# Editing a minibinder against a Pseudomonas phage tail protein

A loop proline, set between a strand leucine and a short helical stretch, is the most distinctive residue of this site on the phage tail protein of Pseudomonas sp. PA15(2017). The binder is a 64-residue minibinder. All structures and binding effects here are computed, and none is measured.

Target sequence: MISIKLSPFRGDQPAPSVSTNGFALTINGEVFDFSPLQDGQALPATAVNSEWFTDEITRAGDTLFVTLRLPYGLNPSDAVAFPDPIRVTKAGTVKLPLDAGPDLAELPWPVDGEEAP

Starting binder: QSFFDYLSKEELIEEARILWEDLKKFNSKIKIFNLDNIDEYSTDQLRAILTVMFAQLEKAKEQQ

Folding the sequences together gives this model.
Amino acid sequence: MISIKLSPFRGDQPAPSVSTNGFALTINGEVFDFSPLQDGQALPATAVNSEWFTDEITRAGDTLFVTLRLPYGLNPSDAVAFPDPIRVTKAGTVKLPLDAGPDLAELPWPVDGEEAP
Amino acid sequence: QSFFDYLSKEELIEEARILWEDLKKFNSKIKIFNLDNIDEYSTDQLRAILTVMFAQLEKAKEQQ
């Protein structure tokens, strides 16, 4: 299983394409295979030649823990601004939170605590 | 258990530099590692790096 945490950052680039197979992640067509990483080991993200990885990549039991950066634009939805971790148990495409807004119209500002009465 | 458990930090750094150069020779588009900051890593981080690098190098040799 891969546990993917998302670390949002302000940027204009598109979110990465992510897929997995076992303990390998493919990000924008580049393969990063962490299957040799042993239980209890941790790789520094700066040793990985990709801007998408941040924080340590760790192995604990049968779970690989990674943190990927997630770009957000102006007015991000709560799903993009405060993303939940993704648990990946099957090979294939990882569905990231995305803002699927109107063509030129921006989404409303994220609501701070629902100001409703 | 790993051979890397018996190396000092300086020996781990030297081994990682050697393996990184070897990986570059296989013309692999597998650019998984960037070790420009190698002096910043702890002994445990270097062991993890070497564990993955060694496995990737062995796989690359088998495919050539």

At the start, the binder's second helix lies across target P36, L37, Q41, L43, P44 and A47, while the preceding loop forms backbone hydrogen bonds with target A47 and N49. Each step edits the current lead, the best design so far.

## Step 1: F to Q at position 33, A to S at 55, Q to V at 56

Carrying these edits, the binder is predicted to bind more weakly than the starting design, which remains the lead. Binder Q33 gains a hydrogen bond to target N49, but its loop neighbours K31 and I32 lose their backbone bonds to that residue, plausibly a poor trade. On the helix, S55 still meets target P36, and V56 makes no lasting contact.

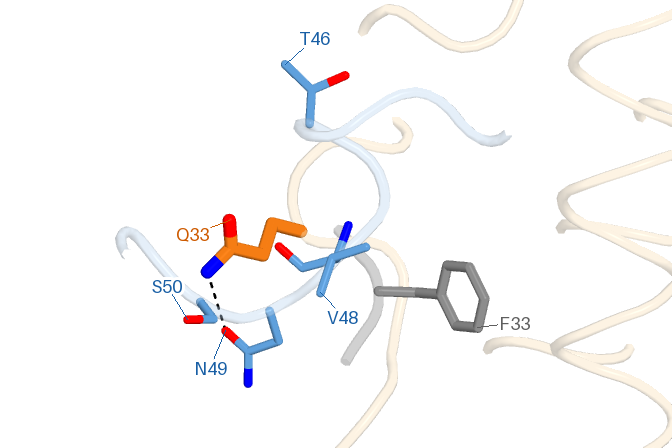
F to Q at position 33, with the old binder overlaid on the new pose, the old side chain gray, the new orange, and target T46, V48, N49 and S50 blue. Dashes in these pictures mark polar contacts in a single prediction; the discussion ignores those that don't recur across predictions.

## Step 2: E to R at position 14, Q to N at 56

Swapped into the current lead, this pair does not alter predicted binding and is dropped. Binder position 14, on the first helix, does not engage the target, and either amide at 56 only grazes target D33.

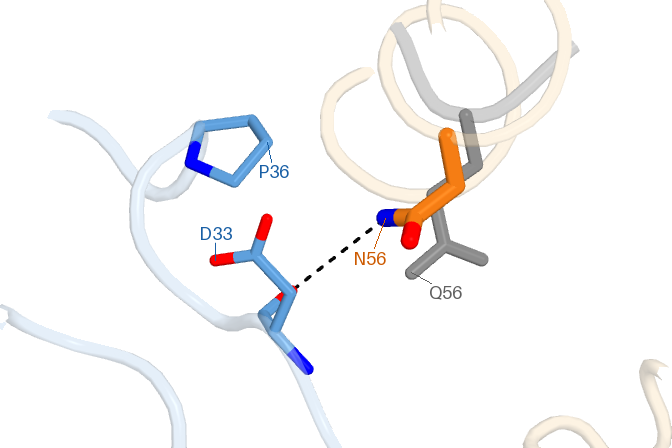
Q to N at position 56, with target D33 and P36.

## Step 3: Y to Q at position 41, R to Q at 47

Once these edits are introduced, the modelled interaction weakens sharply, and neither is kept. The binder's loop Y41 rests on target P44 and A47 and hydrogen bonds to the backbone of T46 and A47. Glutamine retains P44 and a bond to T46 but loses the rest. Binder position 47 only brushes target Q41 either way, so the missing tyrosine is the likelier cause.

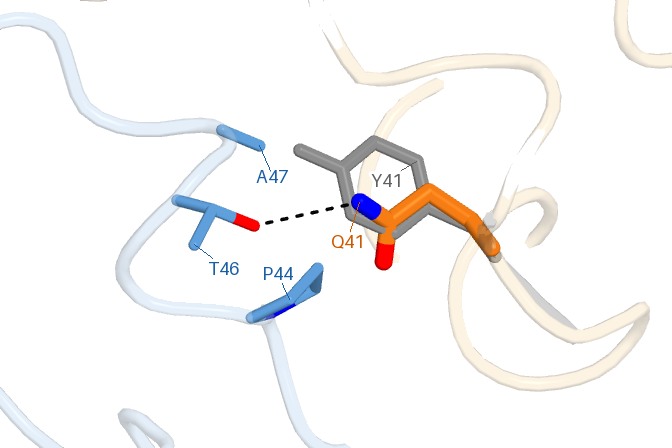
Y to Q at position 41, with target P44, T46 and A47.

## Step 4: K to T at position 31, I to M at 32

The interface after these loop edits is predicted to be more stable, and this design becomes the current lead. Both positions keep their backbone bonds to target N49. Where isoleucine touches target F32, the longer, flexible methionine also reaches F34. That added nonpolar contact may explain the gain, though threonine's share is not separated.

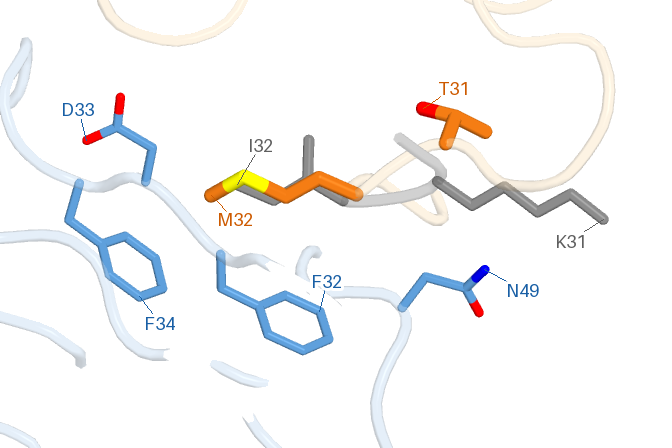
K to T at position 31 and I to M at 32, with target F32, D33, F34 and N49.

## Step 5: A to D at position 48, I to V at 49, T to I at 51

Predicted affinity with these helix edits is compromised, so the lead stands. Binder D48 bonds to the backbone of target A42 but leaves L43. The shorter V49 holds target L43 while releasing P44 and A47, and I51 lacks the hydroxyl that bonds to target Q41. Binder Y41 and Q45 also lose hydrogen bonds, so the cost cannot be assigned to one edit.

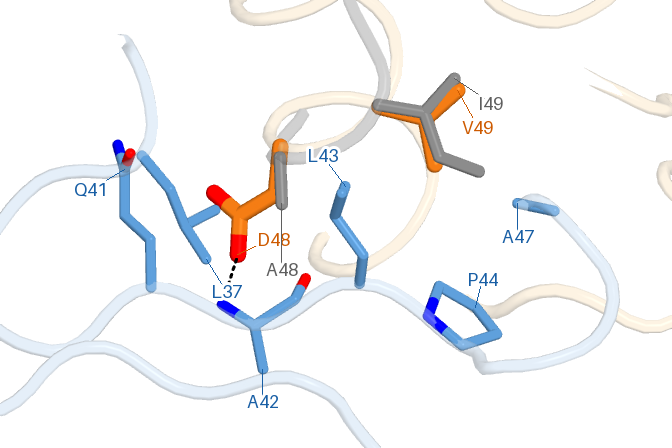
A to D at position 48 and I to V at 49, with target Q41, A42, L43, P44 and A47.

## Step 6: F to Y at position 33, V to F at 52

With this pair, the binder is expected to be far weaker than the current lead, and both edits are discarded. The variant cannot be placed reliably, so its contacts are unknown. In the lead, V52 sits against target P36 and L37, where a phenyl ring may be too bulky.

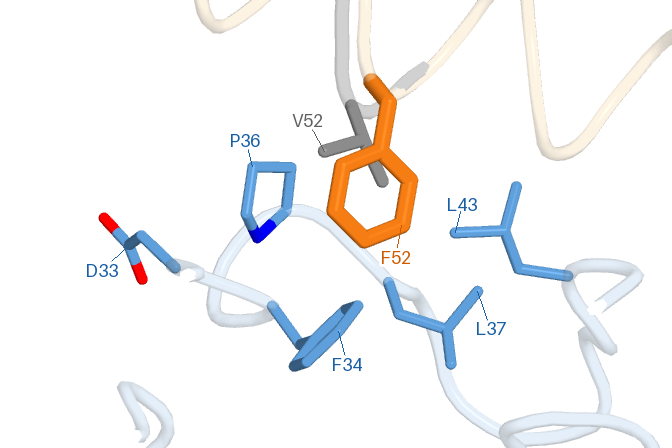
V to F at position 52, with target P36, L37 and L43.

## Step 7: A to T at position 48, I to D at 49

Placed in the current lead, these edits severely impair predicted binding and are dropped. Again no dependable bound arrangement emerges. Binder I49 normally covers target L43, P44 and A47, and burying a carboxylate there would probably be costly. Branched threonine may also crowd the space that binder A48 fills.

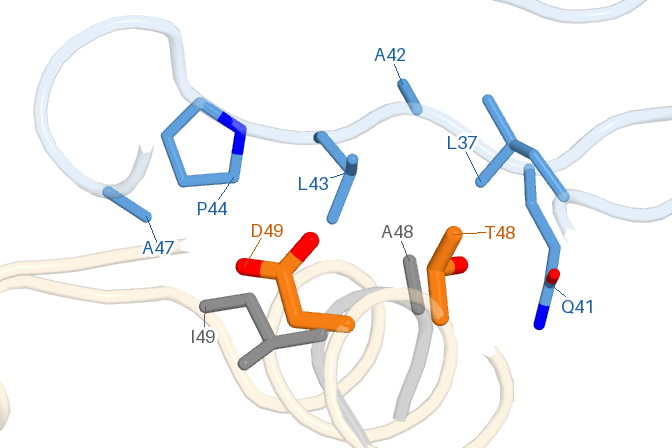
A to T at position 48 and I to D at 49, overlaid on the earlier pose, with target Q41, L43, P44 and A47.

## Step 8: S to T at position 8, S to P at 28

With these loop edits in place, the computed interaction strengthens, giving a new lead. Neither position makes a sustained target contact, so the cause is unclear. Elsewhere, binder T31 gains a hydrogen bond to target E30, and binder T51 settles against target Q41. Proline might stiffen the binding loop, but that is conjecture.

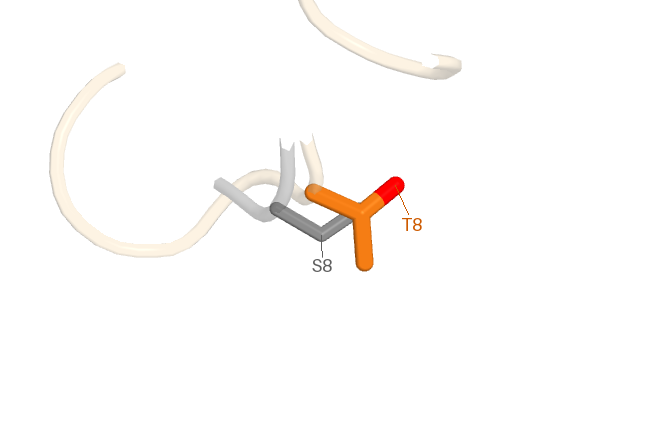
S to T at position 8, with no target residue near enough to draw.

## Step 9: T to V at position 51, V to I at 52, A to L at 55

The modelled interface after these edits is much less stable, and the lead is retained. Valine at 51 gives up the hydrogen bond to target Q41, and all three new side chains bear on target P36. Binder M32 and Q56 lose their contacts with target D33, suggesting that the added bulk shifts the binder.

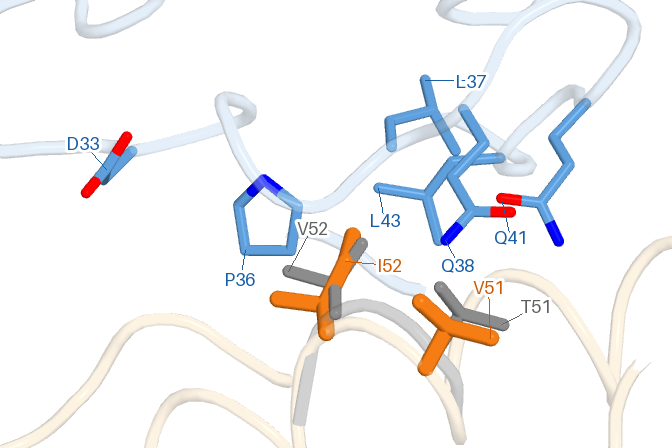
T to V at position 51 and V to I at 52, with target P36, L37, Q41 and L43.

## Step 10: Q to E at position 45, R to I at 47

Predicted affinity for this pair is essentially unaltered, and it is not adopted. Binder E45 still lies against target P44, although a hydrogen bond to target E56 gives way to a close approach of like charges. That bond therefore seems dispensable. Binder position 47 remains peripheral.

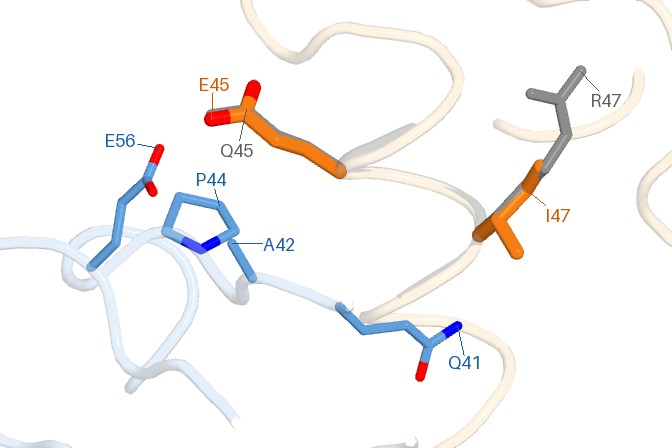
Q to E at position 45 and R to I at 47, with target Q41, P44 and E56.

## Step 11: Q to E at position 45, A to G at 55, Q to N at 56

Carrying these edits, the binder is predicted to be stronger and becomes the current lead. Binder E45 keeps target P44, and N56 keeps the bond to the backbone of target D33, while G55 and V52 draw away from target P36. These contacts do not explain the gain. The other two edits appeared in neutral steps, which points tentatively to glycine or to the combination.

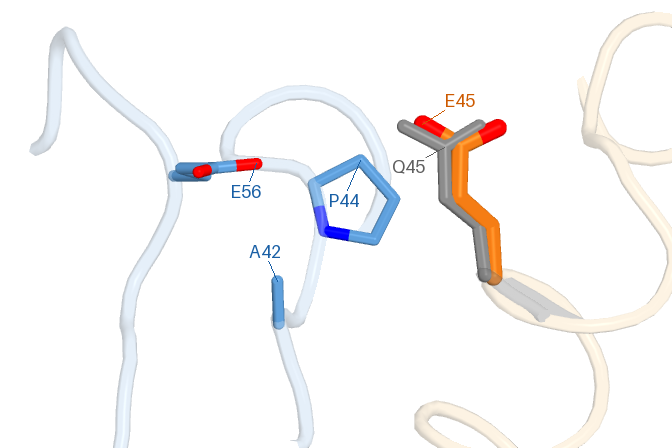
Q to E at position 45, with target A42, P44 and E56.

## Step 12: A to S at position 48, G to P at 55

Swapped into the current lead, these edits greatly impair computed binding and are set aside. Contacts actually grow: binder S48 adds a bond to the backbone of target A42, and P55 meets target P36. Proline lacks a backbone amide hydrogen and may distort the helix, although serine could also contribute.

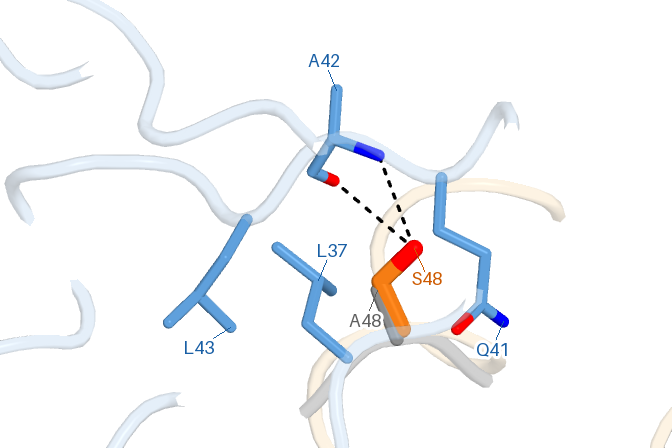
A to S at position 48, with target Q41, A42 and L43.

## Step 13: M to Y at position 32, I to L at 49, N to R at 56

Once these edits are made, the predicted interaction weakens greatly, and the lead stays. Binder Y32 bonds to the backbone of target D33, and R56 forms a salt bridge with its side chain. However, L49 loses target P44, binder Y41 loses its bond to the target T46 backbone, and binder E45 nears the like-charged target E56. Gains at one end of the site may be unseating the other.

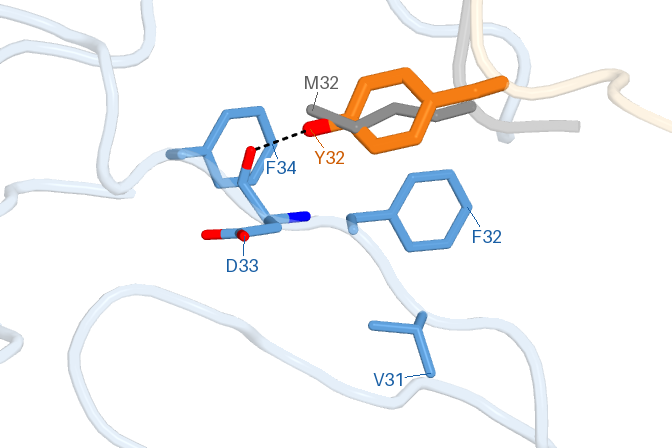
M to Y at position 32, with target V31, F32, D33 and F34.

## Step 14: T to Q at position 31, Y to E at 41, N to Y at 56

The interface after these edits is less stable in the model, so none carries forward. Binder E41, like the earlier glutamine, loses target A47 and the backbone bonds that tyrosine supplies. Binder Q31 forfeits the bond to target E30. Y56 adds contact with target D33, apparently too little to compensate.

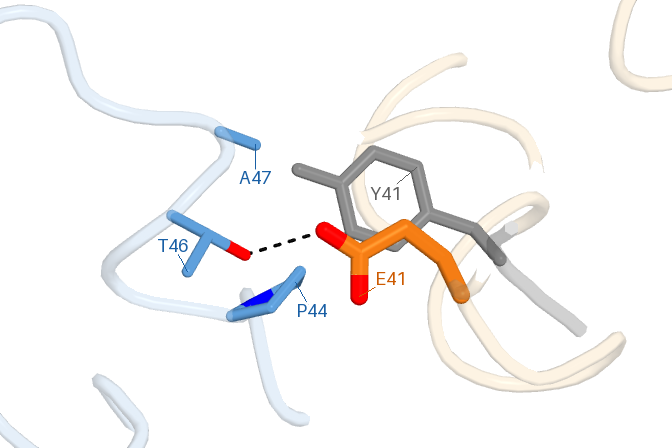
Y to E at position 41, with target P44, T46 and A47.

## Step 15: F to L at position 54, Q to A at 63

Expected affinity is about the same with these edits, and the lead is unchanged. Neither helix position engages the target, and a new hydrogen bond from binder K59 to target S35 brings no evident benefit.

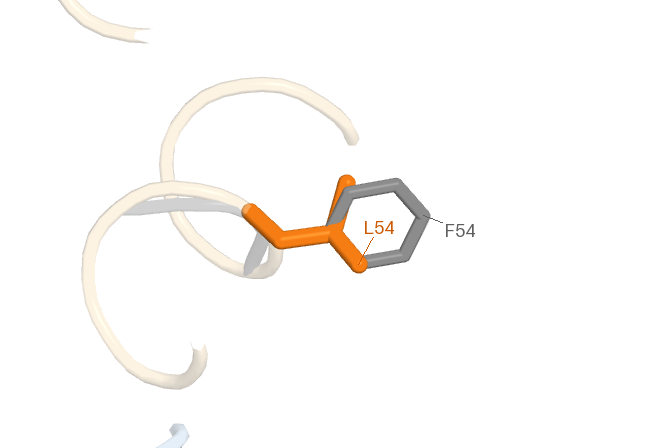
F to L at position 54, with no target residue in drawing range.

## Step 16: E to R at position 21, F to Y at 26

Bearing this pair, the binder is predicted to be no different from the current lead, which stays. Both positions lie on the first helix, outside the interface, which probably explains why even a charge reversal is tolerated.

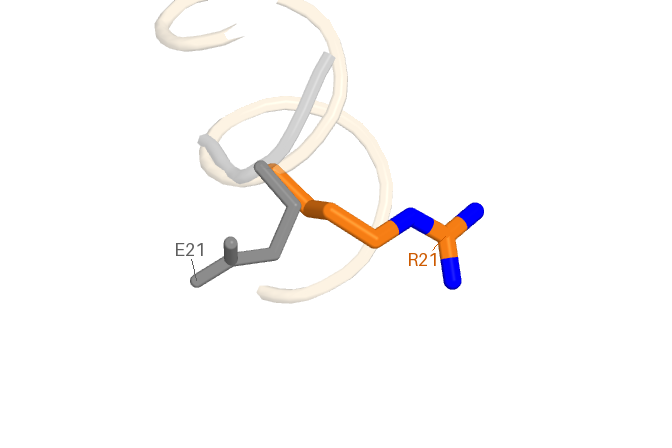
E to R at position 21, with no target residue close enough to show.

## Step 17: I to V at position 49, Q to A at 63

Introduced into the current lead, these edits leave predicted binding about the same and are not kept. Binder V49 again holds target L43 and releases P44 and A47, while position 63 stays clear of the target. This tolerance suggests that the loss in step 5 owes more to the edits at 48 or 51.

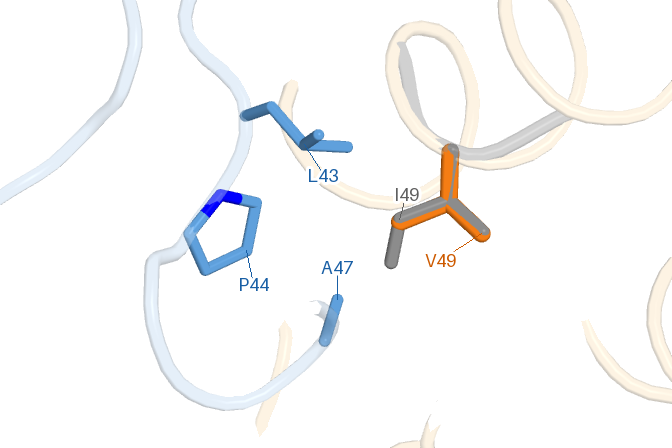
I to V at position 49, with target L43, P44 and A47.

## The resulting design

The best design is the lead from step 11, which also carries the edits of steps 4 and 8. It is predicted to bind far better than the start, and its confidently modelled interface includes a salt bridge from binder K59 to target D33.

Final binder: QSFFDYLTKEELIEEARILWEDLKKFNPKITMFNLDNIDEYSTDELRAILTVMFGNLEKAKEQQ

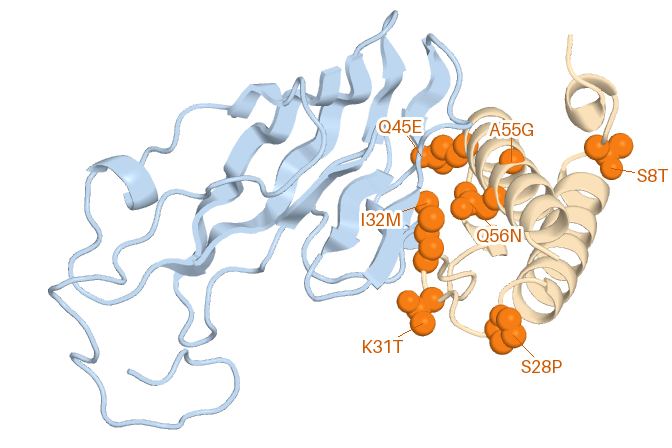
The whole final complex, with the target pale blue, the binder pale orange and side chains that differ from the start as orange spheres.

## What this target wants

The predictions favor a binder loop whose backbone at 31, 32 and 34 bonds to target N49 and A47. They favor methionine at 32, tested alongside threonine at 31, against target F32 and F34, and tyrosine at 41 spanning target P44, T46 and A47. Binder T8 and P28 help as a pair, apparently indirectly.

On the binder's second helix, they favor a small alanine at 48, a branched nonpolar residue at 49 over target L43, a hydroxyl at 51 for target Q41, and a compact valine at 52 by target L37. Glycine at 55 and an amide at 56 suit the edge near target P36 and D33.

They disfavor aspartate at 48 or 49, added bulk at 52 and 55, proline at 55, and new polar contacts gained at the expense of the loop's existing hydrogen bonds. Because every step combines edits, these preferences for single positions remain inferences.